# An antibody Fv against a DUF1330 domain-containing protein

The starting design is an antibody Fv that rests against the helices and strands of a DUF1330 domain-containing protein from Pseudomonadota, mostly through its heavy-chain loops.

Target: MALGDQEPVYMINLVRYRAEADYGGKAELAACTGREAYFQRYAPAFNQVAAGEDYSVFWVGNVRGVLVGTPDEAWDDIVIVRYSNFATLRRILENPAYEKNAALHRRAALADWKFIVTTQPDLPK

Starting design: VH: QVQLVESGGGSVQPGRSLRLSCEASGFDFFFANMHWVRQPPGKGLEWVSSIEAIDSPTAYADSVKGRFTISRDNARNSLYLQMNSLRLEDTAFYYCAKEFRRSVFTGRWEDYWGQGTLVTVSS VL: QSVLTQPPSASGTPGQRVTISCSGSSSNIGRKGVYWYQQLPGTAPKLLIYRNSERFSGVPDRFSGSRSGTSASLAISGLRSEDEADYYCAAGDSSRRGKLVFGTGTKVTVL

Predicted complex (target, then binder):
């Protein structure tokens, strides 16, 4: 089932942070944790690349535990971002400035990442 | 039409290097997970390496780890395999393959392979 | 390096049923969906079955797949001469994200 051209998408980010952000020795940046790199470096860079696009943070949640599932936690946070449609997301990620200014911080911050496309259904009343 | 076209194969001596390229068209390369899979002549398929969509979480078979590097250039819709310190056992057809997944763009399950490029390592 | 084990060959006459086994482990077939590929001589592999038993688009219903525990099976009913090919199972492996494991391959001969 294909996405509609005008259908808003809610992108689910399941993230697990590195203990220390890892720039591979290439960036001349102060040492920080993966979480710090994600929220203090990646998020602002993403917002600059996405300036003017129709998107918003829908939800940010700290994972506090798994009640049903495997006992080892795979994820630290869940970040849900709403985009007006998939084309909006595509424009942001395909912008050369994303790779140049933002993607390095995400790669340095995250040990693991799942990026899942969802749409919000009309729920039964 | 979907195409995956491998190039860069050839004959080289052990210890030398080659770089394979794979040009993609007809599908959304940016959001595709990609693999290199090899097949020695007359033998079975062997997974070599993978790289995930958008950015670069990579994985390698133990037999090539440290010698081969997978990479992608999303602006050119291209996948690469840098093969250093080549050995006789690296002789194979090398396939570029899109990982089987459901496309968000078409709603269909998709599986695409190139036709392969031959790498021969011999004295 | 992990590999899934298949018989090296299988054969049958036209109209017969041929089955191909695929043996793996709890980290691959036991947890991951199984793929089956057909490879005709001189061509790239083509997907037949995914997620253990789902036929890929355009694949005849005489091809079927199943999984039990850490083993999988491909069955070809109503065997035809065009089914003469190499067949490979494959699965992801939970030991490493992105890792794919192929079977050793089975050459099917139509007698």
């Amino acid at each position: 089932m294909a996405l509609g051209d005008q259908e808003p998408v809610y992108m689910i980010n399941l993230v697990r942070y590195r203990a220390e952000a890892d720039y591979g020795g290439k960036a001349e940046l102060a040492a920080c944790t993966g979480r710090e790199a994600y929220f203090q470096r990646y998020a602002p860079a993403f917002n600059q690349v996405a300036a003017g696009e129709d998107y918003s943070v829908f939800w940010v949640g700290n994972v506090r535990g798994v009640l049903v599932g495997t006992p080892d936690e795979a994820w630290d946070d869940i970040v849900i971002v709403r985009y007006s449609n998939f084309a909006t997301l595509r424009r942001i990620l395909e912008n050369p400035a994303y790779e140049k200014n933002a993607a390095l911080h995400r790669r340095a911050a995250l040990a693991d990442w799942k990026f899942i496309v969802t749409t919000q259904p009309d729920l039964p009343k | 039409q979907v195409q995956l076209v491998e190039s860069g194969g050839g004959s080289v001596q052990p210890g030398r290097s080659l770089r394979l390229s794979c040009e993609a068209s007809g599908f959304d390369f940016f959001f595709a997970n990609m693999h290199w899979v090899r097949q020695p002549p007359g033998k079975g398929l062997e997974w070599v390496s993978s790289i995930e969509a958008i950015d670069s979480p990579t994985a390698y078979a133990d037999s090539v780890k440290g010698r081969f590097t997978i990479s992608r250039d999303n602006a050119r819709n291209s996948l690469y395999l840098q093969m250093n310190s080549l050995r006789l056992e690296d002789t194979a057809f090398y396939y570029c393959a899109k990982e089987f997944r459901r496309s968000v763009f078409t709603g269909r399950w998709e599986d695409y392979w190139g036709q392969g490029t031959l790498v021969t390592v011999s004295s | 390096q992990s590999v899934l084990t298949q018989p090296p060959s299988a054969s049958g006459t036209p109209g017969q049923r041929v089955t191909i086994s695929c043996s793996g482990s709890s980290s691959n077939i036991g947890r991951k969906g199984v793929y089956w590929y057909q490879q005709l001589p001189g061509t790239a592999p083509k997907l037949l079955i995914y997620r253990n038993s789902e036929r890929f688009s355009g694949v005849p219903d005489r091809f079927s797949g199943s999984r039990s525990g850490t083993s999988a099976s491909l069955a070809i009913s109503g065997l035809r001469s065009e089914d003469e090919a190499d067949y490979y199972c494959a699965a992801g492996d939970s030991s490493r994200r992105g890792k794919l494991v192929f079977g050793t391959g089975t050459k099917v001969t139509v007698l």

Numbering is sequential along each chain. All structures and binding effects here are computed, and however plausible, none has been measured.

Heavy-chain Phe30, Phe31, Ile54, Val104 and Phe105 cover a largely hydrophobic patch that includes target Phe86, Leu93, Phe115 and Val117. Around it, heavy-chain Asp28 and Asp55 form salt bridges with target Arg90 and Arg106, and light-chain Arg97 with target Asp112. Each mutant is compared with the reference, the best design so far.

## The hydrophobic patch and its charged rim

Is the mutant with heavy-chain D55S and light-chain R97E predicted to bind more strongly?

Prediction: No, it appears comparable, and the reference stays. Ser55 loses the salt bridge to target Arg106 and only grazes Glu99 and Arg107. Glu97 sits near the like charge of target Asp112 but pairs with Lys114, which may offset the losses.

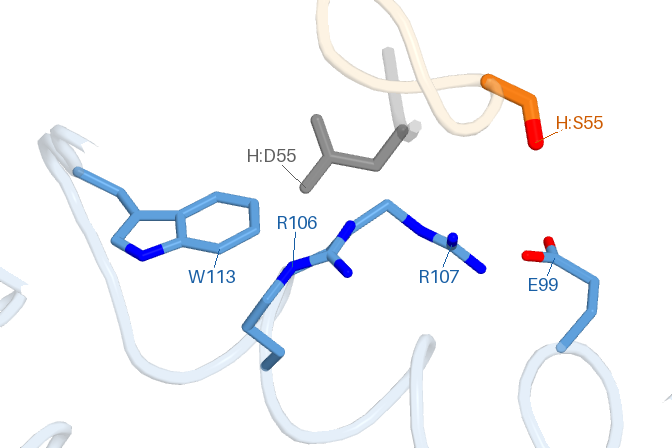
Heavy-chain D55S near target Glu99, Arg106, Arg107 and Trp113, with the old side chain gray, the new one orange and target residues blue. Throughout, dashed lines are the polar contacts of just the one model drawn; some don't hold up in repeat predictions, and the text doesn't count them.

Going by predicted binding, would I regret ordering heavy-chain F30R?

Prediction: Probably; binding gets worse. In CDR-H1, Phe30 lies against target Leu93 and Glu94. The mutant cannot be placed reliably, but a nonpolar ring plausibly suits the leucine better than a charged group does.

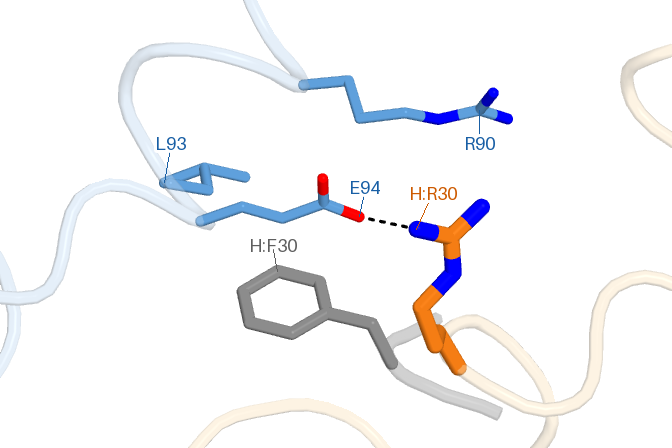
Heavy-chain F30R with target Arg90, Leu93 and Glu94.

Is heavy-chain F31L predicted to strengthen or weaken binding?

Prediction: Neither; it stays about the same. Leu31 keeps the contact with target Phe86 but loses Leu93, while heavy-chain Phe105 gains a backbone hydrogen bond to target Leu3. A smaller hydrophobic residue seems tolerable here, though it is not kept.

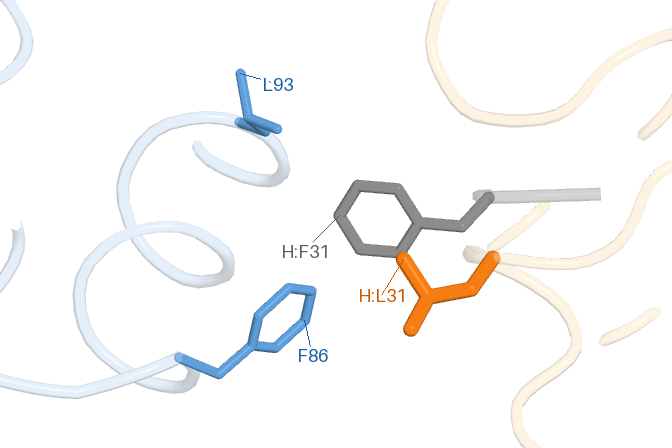
Heavy-chain F31L with target Phe86 and Leu93.

Are heavy-chain F30K and I54V together expected to give tighter binding?

Prediction: No, it appears weaker, and the modelled pose is uncertain. Lysine removes the ring from target Leu93, and valine shortens the CDR-H2 side chain that touches target Phe115. The result echoes F30R, but either replacement could contribute.

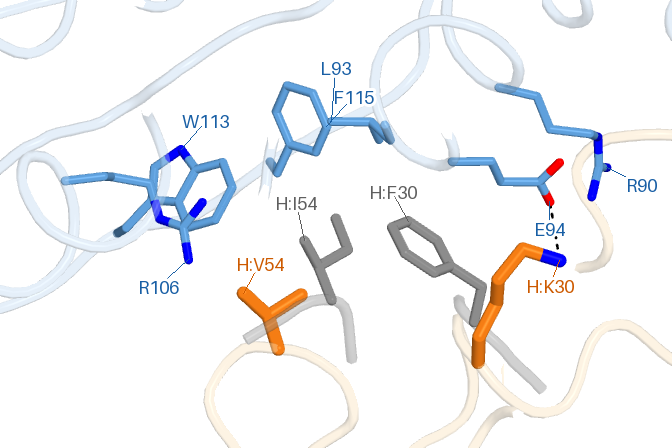
Heavy-chain F30K and I54V with target residues including Leu93, Glu94 and Phe115.

Would the modelled binding make me regret ordering heavy-chain D55E with light-chain R97W?

Prediction: Probably; binding declines, and no dependable pose emerges. Glutamate lengthens the partner of target Arg106, while bulky tryptophan cannot form a salt bridge with target Asp112. Their effects cannot be separated.

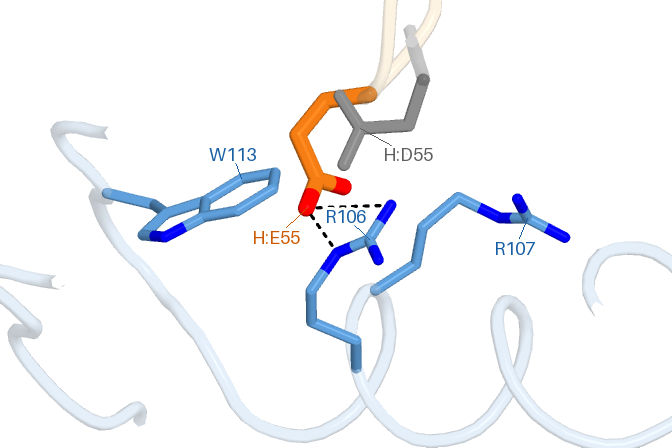
Heavy-chain D55E with target Arg106, Arg107 and Trp113.

Do heavy-chain F31R and V104A strengthen or weaken predicted binding?

Prediction: They weaken it greatly. Phe31 and CDR-H3 Val104 both cover target Phe86, and the valine also reaches Leu3 and Val117. The new contacts are uncertain, but adding charge while trimming nonpolar surface probably disrupts this cluster.

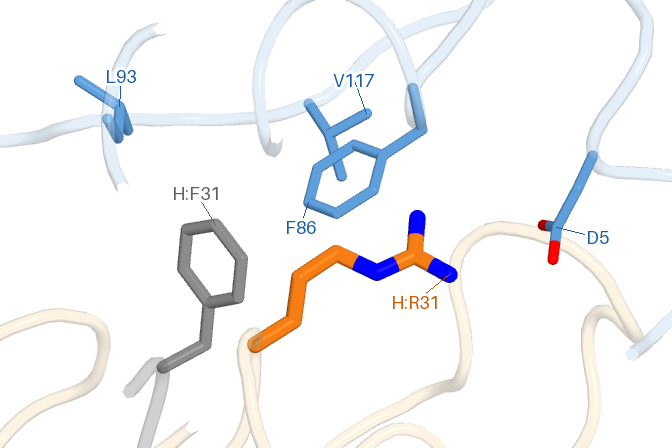
Heavy-chain F31R with target Asp5, Phe86, Leu93 and Val117.

## The edge of CDR-H2

Is heavy-chain S56I predicted to bind more strongly?

Prediction: No, it appears comparable and is set aside. Serine and isoleucine both just brush target Arg107, so the added bulk apparently finds little to cover.

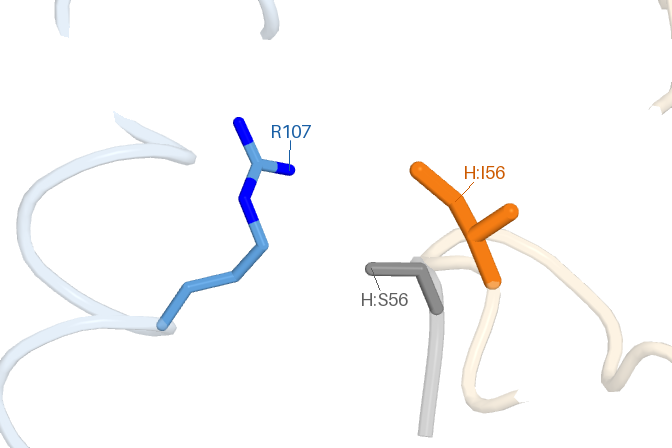
Heavy-chain S56I beside target Arg107.

Is heavy-chain P57I an order I would regret, judging by computed binding?

Prediction: No, binding improves, and this mutant becomes the reference. Neither residue touches the target consistently. Heavy-chain Phe105 gains a backbone hydrogen bond to target Leu3, while light-chain Arg97 loses its bond to the backbone of target Trp113. Removing proline may let the loop settle differently, but the contacts offer no clear explanation.

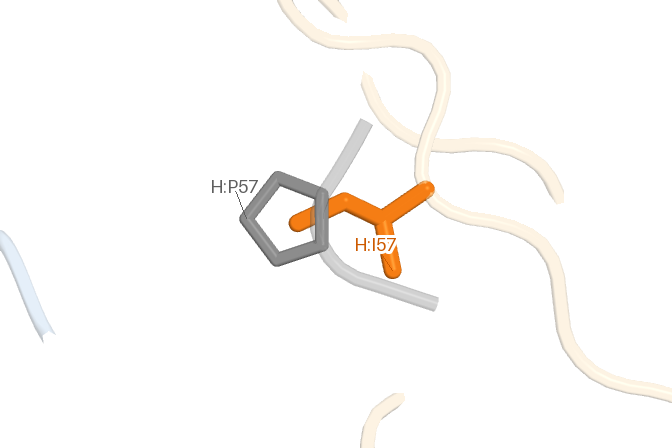
Heavy-chain P57I, with no target residue close enough to draw.

## CDR-H1, CDR-H3 and CDR-L1

Are heavy-chain F31L and T106V predicted to strengthen or weaken binding?

Prediction: They weaken it. In this reference, Phe31 touches target Phe86, Arg90 and Leu93, whereas leucine reaches only Phe86. Val106, like threonine, skims target Met1 and Ala2, and heavy-chain Asp55 loses a salt bridge to target Arg107. Since F31L alone is neutral in the starting design, T106V or the changed background may matter.

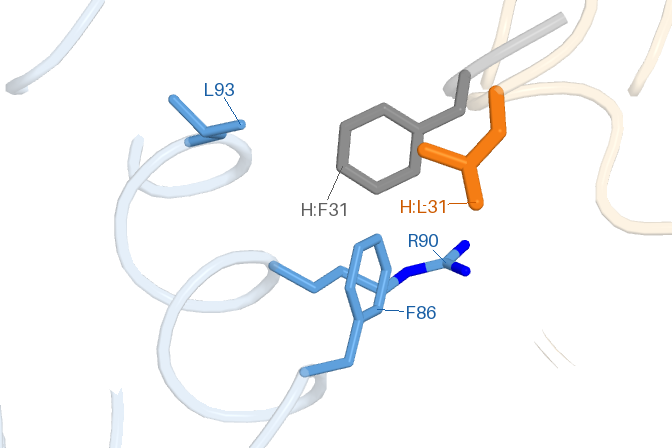
Heavy-chain F31L with target Phe86, Arg90 and Leu93.

Is the mutant with heavy-chain D28E and T106F expected to bind more tightly?

Prediction: No, it appears similar, so neither replacement is kept. Glu28 retains the salt bridge to target Arg90 and adds packing, but approaches negatively charged Glu94. Phe106 makes a backbone hydrogen bond with target Met1, without evident net benefit.

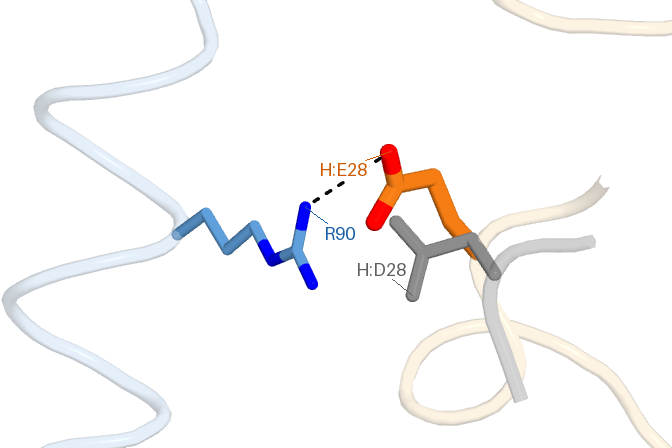
Heavy-chain D28E beside target Arg90.

For predicted binding, would I regret ordering light-chain K32R?

Prediction: Not really; binding is essentially unchanged, and the reference stands. This CDR-L1 replacement preserves the charge, and neither side chain makes a lasting target contact.

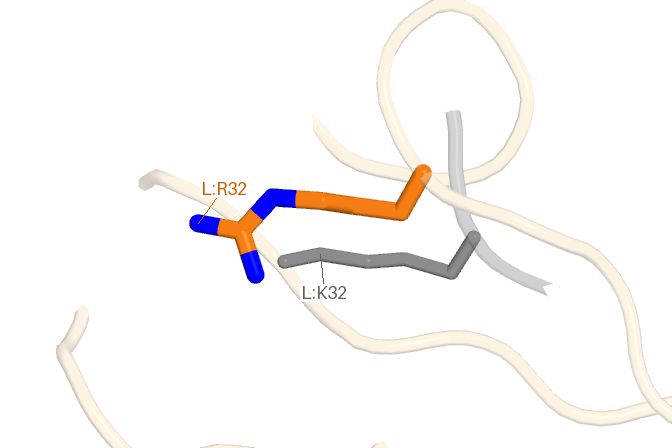
Light-chain K32R, with no target residue close enough to draw.

Does heavy-chain N33T strengthen or weaken modelled binding?

Prediction: It strengthens it greatly, and joins P57I in the new reference. Neither residue at this CDR-H1 position contacts the target steadily. Elsewhere, heavy-chain Ile54 gains packing on target Leu93, and heavy-chain Asp55 gains a hydrogen bond to target Tyr98 while losing its salt bridge to Arg107. Threonine may act indirectly, by repositioning the neighboring loop.

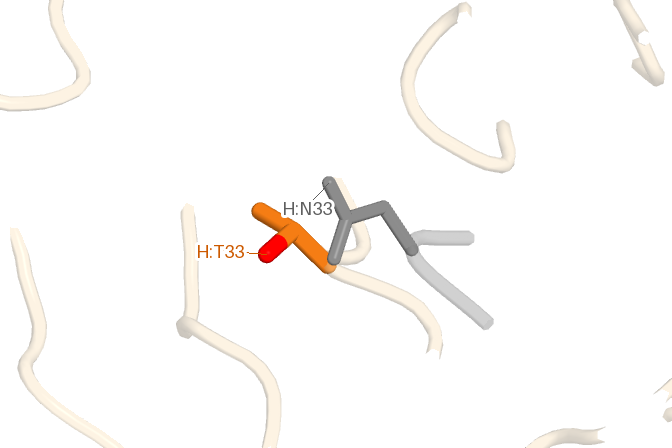
Heavy-chain N33T, with no target residue close enough to draw.

## Around target Arg106, Trp113 and Phe86

Are heavy-chain D55L and F105Y together predicted to give stronger binding?

Prediction: Yes, it appears stronger, and both enter the reference. Leu55 gives up the bonds to target Tyr98 and Arg106 but nestles against Ala103, Arg106, Arg107 and Trp113, keeping a backbone hydrogen bond to Arg107. Arginine's stem offers nonpolar surface, which may suit leucine. Tyr105 rests on target Phe86 just as phenylalanine does, and neither replacement can take sole credit.

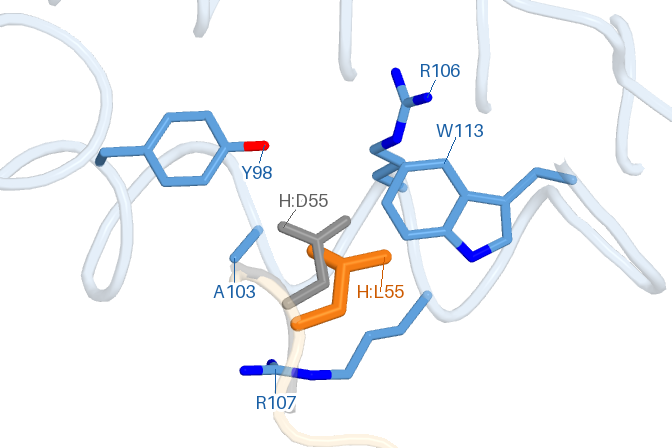
Heavy-chain D55L with target Tyr98, Ala103, Arg106, Arg107 and Trp113.

Would I regret ordering heavy-chain L55N, given its computed binding?

Prediction: Probably; binding worsens, so leucine stays. Asparagine hydrogen-bonds to target Arg106 and touches Trp113, but loses the packing on Ala103 and both arginines. Their similar size suggests that leucine's nonpolar character is what matters.

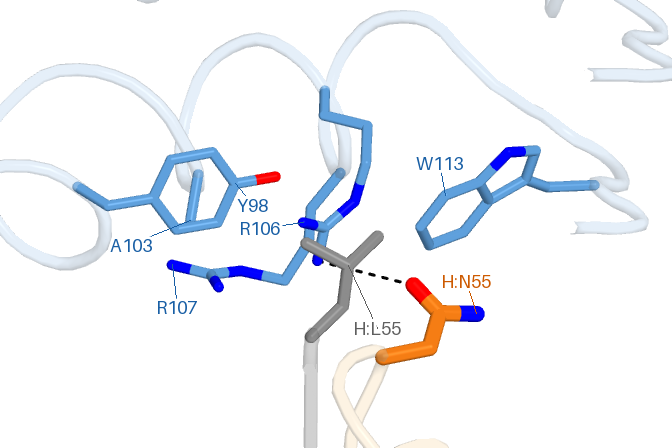
Heavy-chain L55N with target Tyr98, Ala103, Arg106, Arg107 and Trp113.

## The whole interface

The best design carries heavy-chain N33T, D55L, P57I and F105Y. It is predicted to bind far better than the start, with a confidently modelled interface.

Final design: VH: QVQLVESGGGSVQPGRSLRLSCEASGFDFFFATMHWVRQPPGKGLEWVSSIEAILSITAYADSVKGRFTISRDNARNSLYLQMNSLRLEDTAFYYCAKEFRRSVYTGRWEDYWGQGTLVTVSS VL: QSVLTQPPSASGTPGQRVTISCSGSSSNIGRKGVYWYQQLPGTAPKLLIYRNSERFSGVPDRFSGSRSGTSASLAISGLRSEDEADYYCAAGDSSRRGKLVFGTGTKVTVL

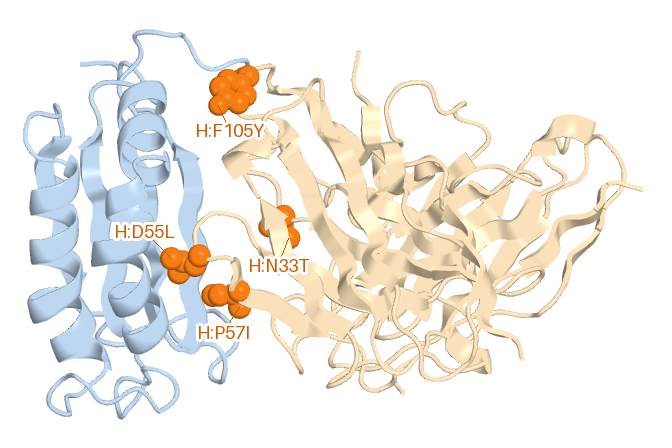
The final complex, with the target pale blue, the binder pale orange and side chains that differ from the start as orange spheres.

The predictions favor hydrophobic coverage of target Phe86, Leu93, Phe115 and Val117, supplied by heavy-chain Phe30, Phe31, Ile54, Val104 and an aromatic residue at 105. They also favor leucine at heavy-chain 55, against target Trp113 and the neighboring helix, and heavy-chain Thr33 and Ile57, which probably help indirectly.

At the rim, the final model pairs heavy-chain Asp28 with target Arg90, light-chain Arg31 with target Asp72 and Glu73, and light-chain Arg97 with target Asp112, although no mutant tests these bridges alone. The predictions argue against positive charge at heavy-chain 30 and asparagine in place of Leu55. Less certainly, because these replacements come in pairs, they also discourage charge at heavy-chain 31 and smaller side chains at 54 or 104.